A nanobody against a DUF2158 domain-containing protein

The nanobody in this study covered a patch of the target built mostly from beta strands and their adjoining loops, where nonpolar side chains lay among polar and charged ones. All structures and changes in binding described here came from computation, not experiment.

Target sequence: MHYLKMLETKMLKPADVVCLKSGGFKMTVSDSTETHAKCIWHDKEGVLHEESFSIDLLEIAESKSGMLCRPRK

Starting nanobody: QVQLQESGGGLVQAGGSLRLSCAASGSTFNILSMGWYRQAPGKEREFVATIMWAGVTWYADSVKGRFTISRDNAKNTVYLQMNSLKPEDTAVYYCAVYVRSRGRPSRIEEYWGQGTQVTVSS

Structure prediction before any mutation:
């Protein structure tokens, strides 16, 4: 039962589109572990950024369009 | 190493369309994003559009709704469809490609094309 619950835990994988729960740029996952995801995005000036975040700070982006994630209601 | 071949530039009247292409060859398995930038005479280079390998696209506000970036994964080629062209779009357009290196430590490397001229007459 614990194995099935762990499989139901959100797992981020390469190509997932995510954002910080606090909002900000939409980011693409390049690599992940059980605890962290390496995320890549372009800012408004077109500069590419790469950072690693705890998965607890991330959520799947609700939309494929637009540069920014909206804060949750 | 990545080599870029740009094409599709030229002279067009205002209101017209052009399609730019940029083909990437060489070490292309690790391409993270491809994009277009432009530089008009006497101005700084500005961002136009990018596309991530996962398909997320971004556009500068000045081109949104008129330009469309797309990719052909089989050819490692990025396109910029430019519609409703204005004289203000006149610039050299550069393709850029961002690649994760195979080295240790790995790094993100950027490669640039030599540019293609787009001229929009009124």
């Amino acid at each position: 039962m614990h194995y099935l619950k762990m499989l139901e835990t959100k797992m981020l994988k390469p190509a997932d589109v995510v954002c910080l729960k606090s909002g900000g740029f939409k980011m693409t996952v390049s690599d992940s572990t059980e605890t962290h995801a390496k995320c890549i995005w372009h800012d408004k000036e077109g500069v590419l950024h790469e950072e690693s975040f705890s998965i607890d700070l991330l959520e799947i982006a609700e939309s494929k369009s637009g540069m920014l994630c909206r804060p949750r209601k | 190493q990545v080599q870029l071949q740009e094409s599709g530039g030229g002279l067009v009247q205002a209101g017209g369309s052009l399609r730019l292409s940029c083909a990437a060859s060489g070490s292309t398995f690790n391409i993270l994003s491809m994009g277009w930038y432009r530089q008009a005479p006497g101005k700084e280079r500005e961002f136009v559009a990018t596309i991530m390998w996962a398909g997320v696209t971004w556009y500068a506000d000045s081109v949104k709704g008129r330009f469309t970036i797309s990719r052909d994964n089989a050819k490692n080629t990025v396109y910029l469809q430019m519609n409703s062209l204005k004289p203000e779009d006149t610039a050299v357009y550069y393709c850029a490609v961002y690649v994760r290196s195979r080295g240790r430590p790995s790094r993100i490397e950027e490669y640039w094309g030599q540019g293609t001229q787009v001229t929009v007459s009124s």

Residues are numbered sequentially along each chain, not by an antibody scheme. At the start, the binder's CDR2 lay across the target's T28, I40 and W41, CDR1 met I40 and H42, and CDR3 reached L48 and E50. Framework residues covered the turn at the target's E45 and G46. Each trial made one or two swaps in the binder and was compared with the parent, the best design up to that point.

Trial 1 combined W53F and A54S in CDR2, and the modelled interface improved. W53 had rested against the target's T28, V29, S30 and I40; the smaller phenylalanine gave up V29 but reached P14 and A15. A54 had met only A15, whereas serine also lay against T28, hydrogen-bonded to it, and made a backbone hydrogen bond to the target's K64. The binder's M52 picked up L48. A better-fitting ring and a new polar anchor may both have helped, and the pair was carried forward.

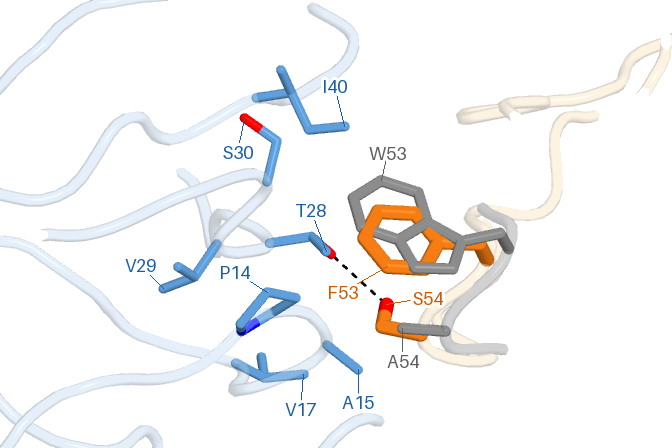
W53F and A54S near the target's P14, A15, T28 and I40, with old side chains gray, new ones orange and target residues blue. In every panel, a dashed line is a polar contact in that particular model; the discussion ignores those that don't recur across predictions.

Trial 2, V99I in CDR3, left the ranking essentially unchanged. Neither side chain made lasting contact with the target, so the extra carbon presumably had nothing to bury itself against. The parent kept its valine.

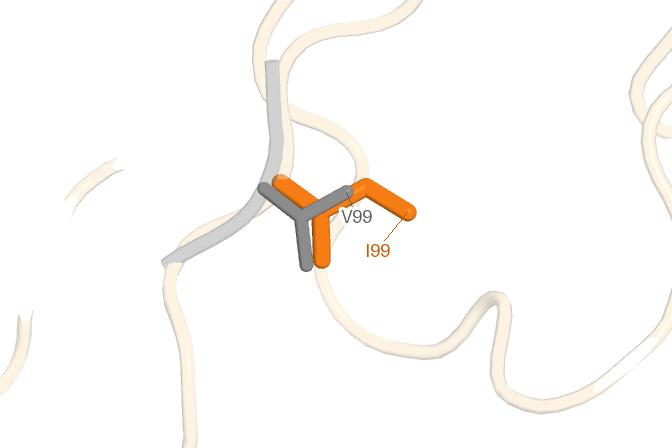
V99I, with no target residue near enough to be drawn.

In trial 3, S54G brought a predicted loss. Glycine only grazed the target's A15 and K64, the hydrogen bonds to T28 and K64 disappeared, and the binder's M52 let go of L48. Removing the hydroxyl and loosening the backbone probably unsettled the loop. Serine stayed.

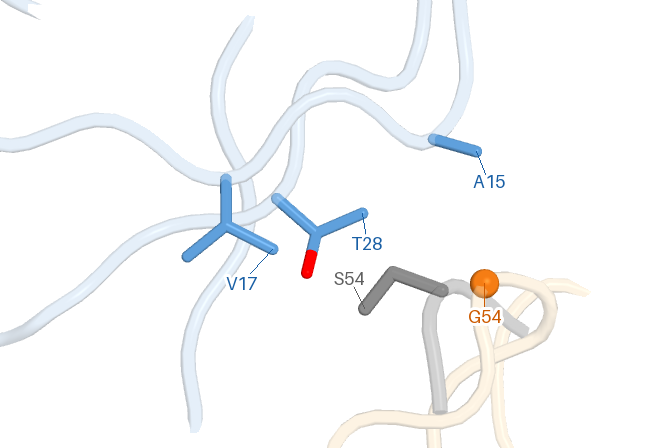
S54G beside the target's A15, V17 and T28.

With M52F in CDR2, trial 4 ranked far lower. Methionine had spanned the target's I40, W41, H42 and L48. Phenylalanine exchanged L48 for T28, and the binder's W58 gained F25, H42 and D43. The contacts alone did not explain the loss, though a rigid ring may have suited this space less well than a flexible chain.

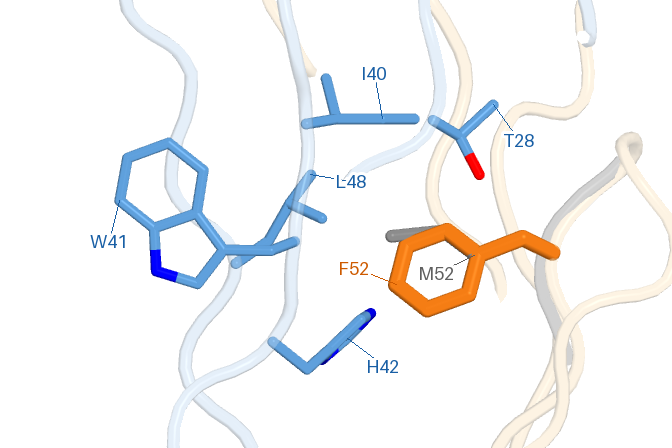
M52F among the target's T28, I40, W41, H42 and L48.

Trial 5 paired S54D with Y98Q in CDR3, and the modelled interface deteriorated sharply. The variant could not be placed reliably on the target, so its contacts were unknown. It had put a charge where serine bonded to the target's T28 and removed a ring that lay on H42 and L48. Either change could have been costly.

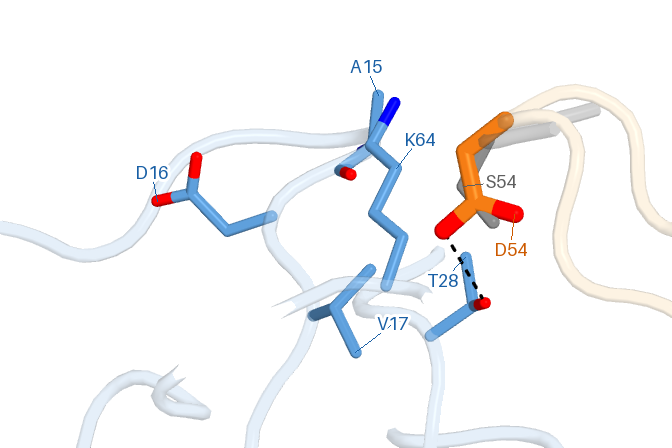
S54D near the target's A15, D16, T28 and K64.

S33G in CDR1 and F53L, made together in trial 6, gave a large predicted loss. Glycine lacked the hydroxyl with which S33 had bonded to the target's H42, and leucine lacked the flat face that F53 had laid across A15, T28 and I40. No dependable binding arrangement emerged to show which mattered more.

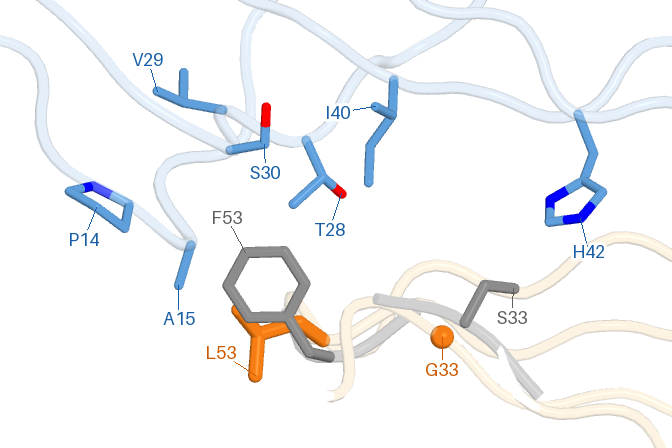
F53L and S33G with the target's A15, T28, I40 and H42.

Trial 7 joined F53L to R100L in CDR3 and ranked far below the parent. Of the phenylalanine's target partners, leucine kept only A15. R100 had formed a hydrogen bond to the target's S30 and a salt bridge to E50, despite the like charge of K38 nearby; L100 had no stable partner. The binder's M52 also lost L48. Thinner packing and lost polar bonds probably both contributed.

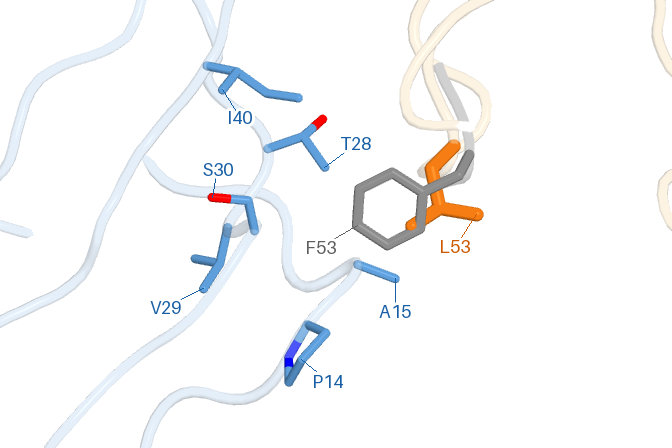
F53L facing the target's P14, A15, T28, S30 and I40.

In trial 8, S33E with W58G in CDR2 made the modelled interface much worse, leaving its geometry uncertain. Glutamate may have been too long for the spot where serine met the target's H42, while glycine removed the whole ring system that had touched M67.

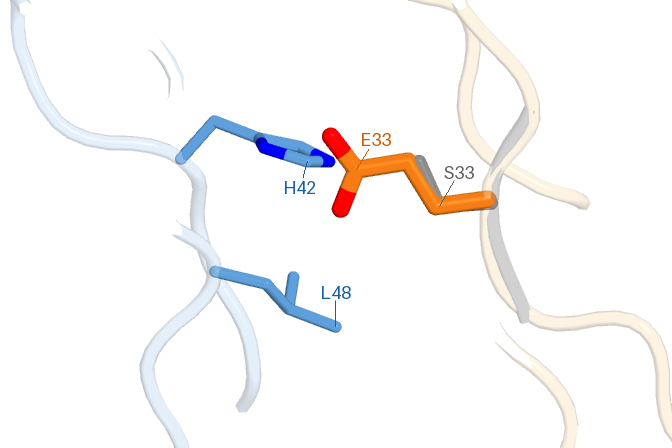
S33E near the target's H42 and L48, with the variant superimposed on the parent's pose.

Trial 9 tried S54Y with S106N in CDR3, for a steep predicted loss. S106 had only brushed the target's K38, whereas S54 sat snugly against A15 and T28. Crowding by tyrosine was therefore the likelier cause, but the swaps were not separated and the modelled complex was too uncertain to confirm it.

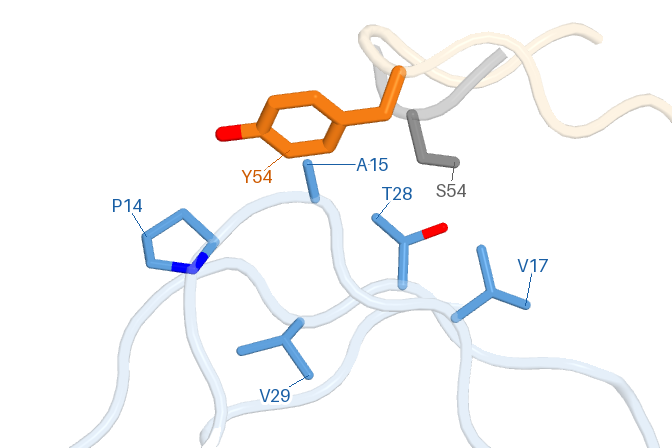
S54Y beside the target's P14, A15, V17 and T28.

S33N and W58H sent trial 10 far down the ranking, with no trustworthy placement on the target. Asparagine can form hydrogen bonds, but its greater size may have spoiled the approach to the target's H42. Histidine offered M67 a smaller, more polar ring than tryptophan had.

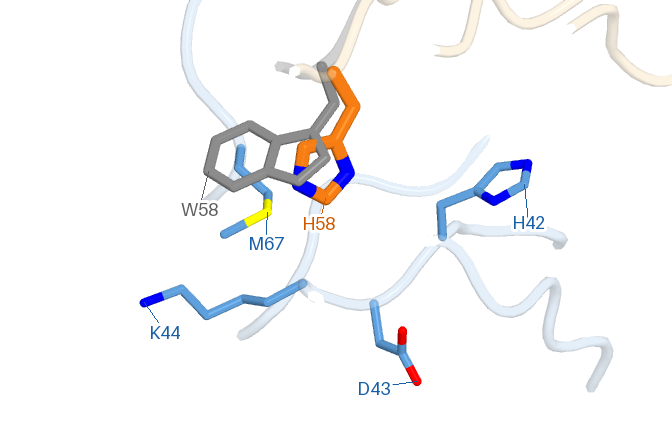
W58H near the target's H42, D43, K44 and M67.

Trial 11 made M52I and R100L, and the modelled interface deteriorated badly. New contacts could not be read with confidence. Branched isoleucine may not have followed methionine's path along the target's I40, W41 and H42, and leucine could not replace arginine's bonds to S30 and E50.

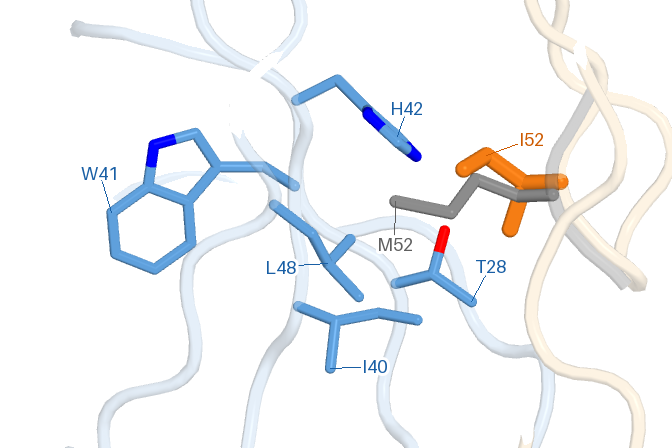
M52I among the target's T28, I40, W41, H42 and L48.

For trial 12, S54D with R100S, the predicted loss was large and the binder's position unresolved. Together the swaps made the binder more negative, placing an acid near the target's T28 and removing the partner of E50. Serine was probably too short to reach S30 in arginine's stead.

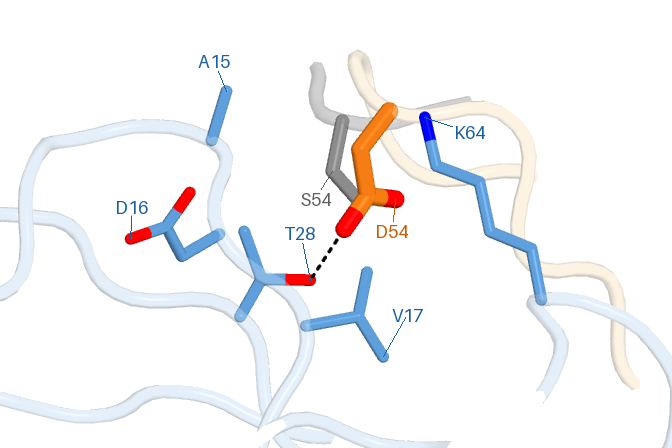
S54D with the target's A15, D16, V17, T28 and K64.

Trial 13, F53E with R100K, ranked much lower and yielded no convincing complex. Lysine preserved the positive charge near the target's E50, though not arginine's hydrogen-bonding geometry. Glutamate put a charge where a ring had covered A15 and I40, which alone might have sufficed, so lysine could not be judged separately.

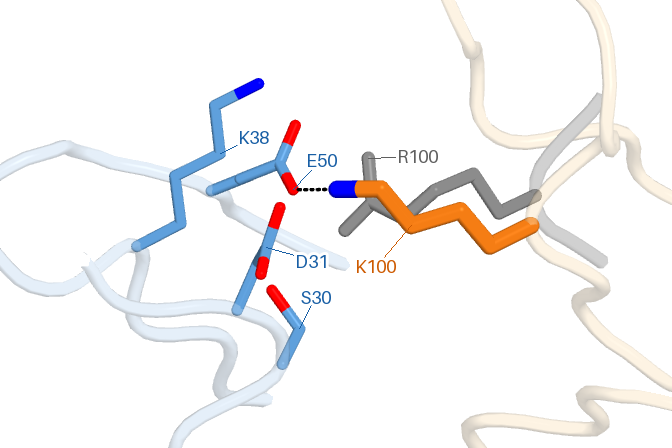
R100K near the target's S30, D31, K38 and E50.

Trial 14 made the single swap W58F and produced a predicted gain. In the parent, tryptophan had leaned only on the target's M67. Phenylalanine kept that contact and added F25, W41 and H42, suggesting that the smaller ring settled more closely against these aromatic residues. Elsewhere, the binder's F47 gained K44 and M52 traded L48 for T28, while F53 lost S30 and V56 lost K64. This design became the parent.

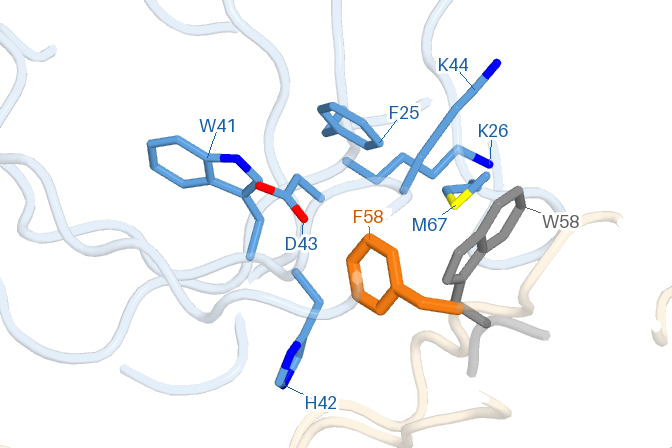
W58F among the target's F25, W41, H42 and M67.

When trial 15 tested S54D alone, the modelled interface deteriorated greatly. Aspartate still touched the target's A15 and hydrogen-bonded to T28, but the backbone bond to K64 was gone. The binder's M52 shifted from T28 to W41, and F58 lost F25. A carboxylate was probably costly to bury here, close to the target's D16. This swap may thus have been enough to account for trials 5 and 12.

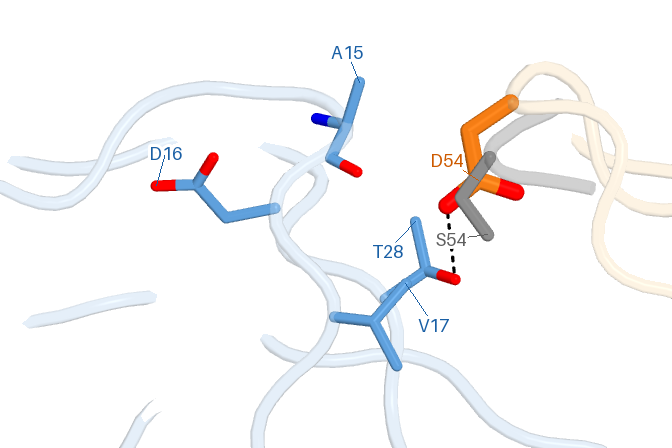
S54D beside the target's A15, D16, V17 and T28.

Trial 16 combined S33E with T57A in CDR2 and ranked far lower, without a credible bound arrangement. T57 had merely skimmed the target's M67, so suspicion fell mainly on losing the serine bond to H42. That reading fitted the other swaps at position 33, although none was made alone.

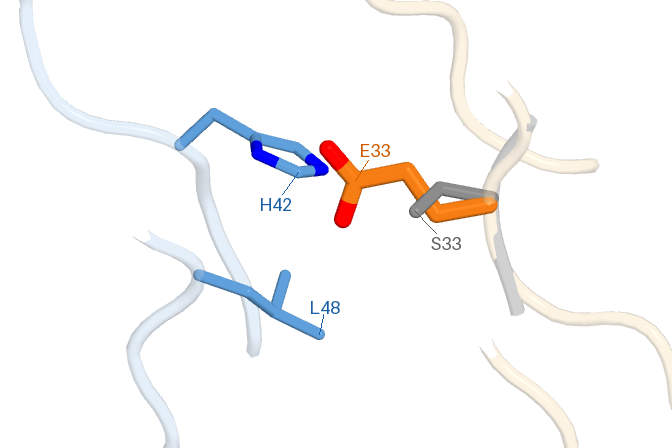
S33E beside the target's H42 and L48, with the variant overlaid on the parent's pose.

In trial 17, T57E and F58Y together improved the modelled interface. Glutamate, like threonine, stayed at the fringe of the target's M67. Tyrosine gave up F25 but held W41, H42 and M67 and added a hydrogen bond to the backbone of K26. The binder's S33 also settled against H42, and M52 against W41. The new hydroxyl offered the clearer explanation, but neither swap was isolated, and both were carried forward.

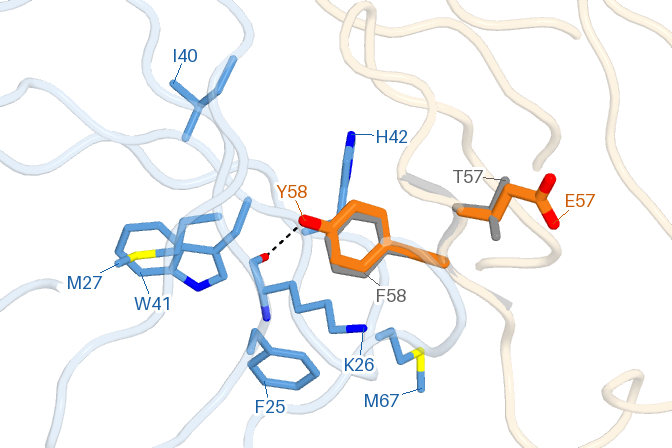
F58Y and T57E with the target's F25, K26, W41, H42 and M67.

Trial 18, Y98R, resulted in a heavy predicted loss. Tyrosine had covered the target's H42 and L48. Arginine instead touched V47, hydrogen-bonded to the backbone of E45, and made a backbone-to-backbone bond with L48. These bonds apparently did not repay the loss of aromatic packing, which glutamine had also removed in trial 5. The parent was retained.

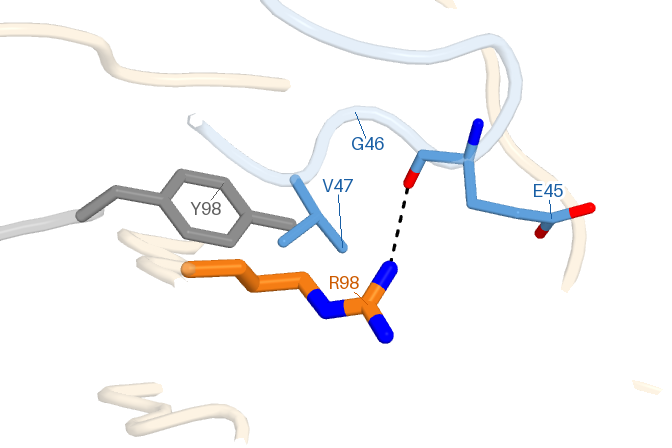
Y98R near the target's E45, G46 and V47, with the parent superimposed on the new pose.

The best design was therefore that of trial 17, carrying W53F, A54S, T57E and W58Y relative to the start. It ranked far higher than the starting nanobody, and its interface was predicted with confidence.

Final nanobody: QVQLQESGGGLVQAGGSLRLSCAASGSTFNILSMGWYRQAPGKEREFVATIMFSGVEYYADSVKGRFTISRDNAKNTVYLQMNSLKPEDTAVYYCAVYVRSRGRPSRIEEYWGQGTQVTVSS

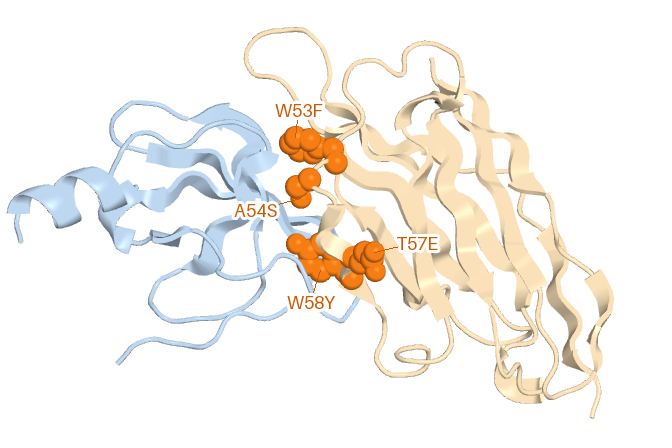
The final complex, with the target pale blue, the binder pale orange and side chains that differ from the start as orange spheres.

Against this target, the predictions favored a closely fitted CDR2: flexible methionine at 52 against the target's I40 and W41, phenylalanine at 53 over A15, T28 and I40, and a small hydroxyl at 54 to bond with T28. At 58 they preferred a six-membered aromatic ring to tryptophan, with tyrosine able to reach the backbone of the target's K26. They also favored keeping the binder's Y98 over H42 and L48 and, on the evidence of paired swaps only, S33 at H42 and R100 at S30 and E50. The binder's L32, Y37, F47, T50, V56 and I108, and a salt bridge from D61 to the target's K44, completed the modelled interface but were never varied. Peripheral positions 57 and 99 appeared more tolerant. The predictions argued most directly against a ring at 52, glycine or an acid at 54, and arginine at 98, and more tentatively against bulk at 33 or 54 and a nonaromatic side chain at 53.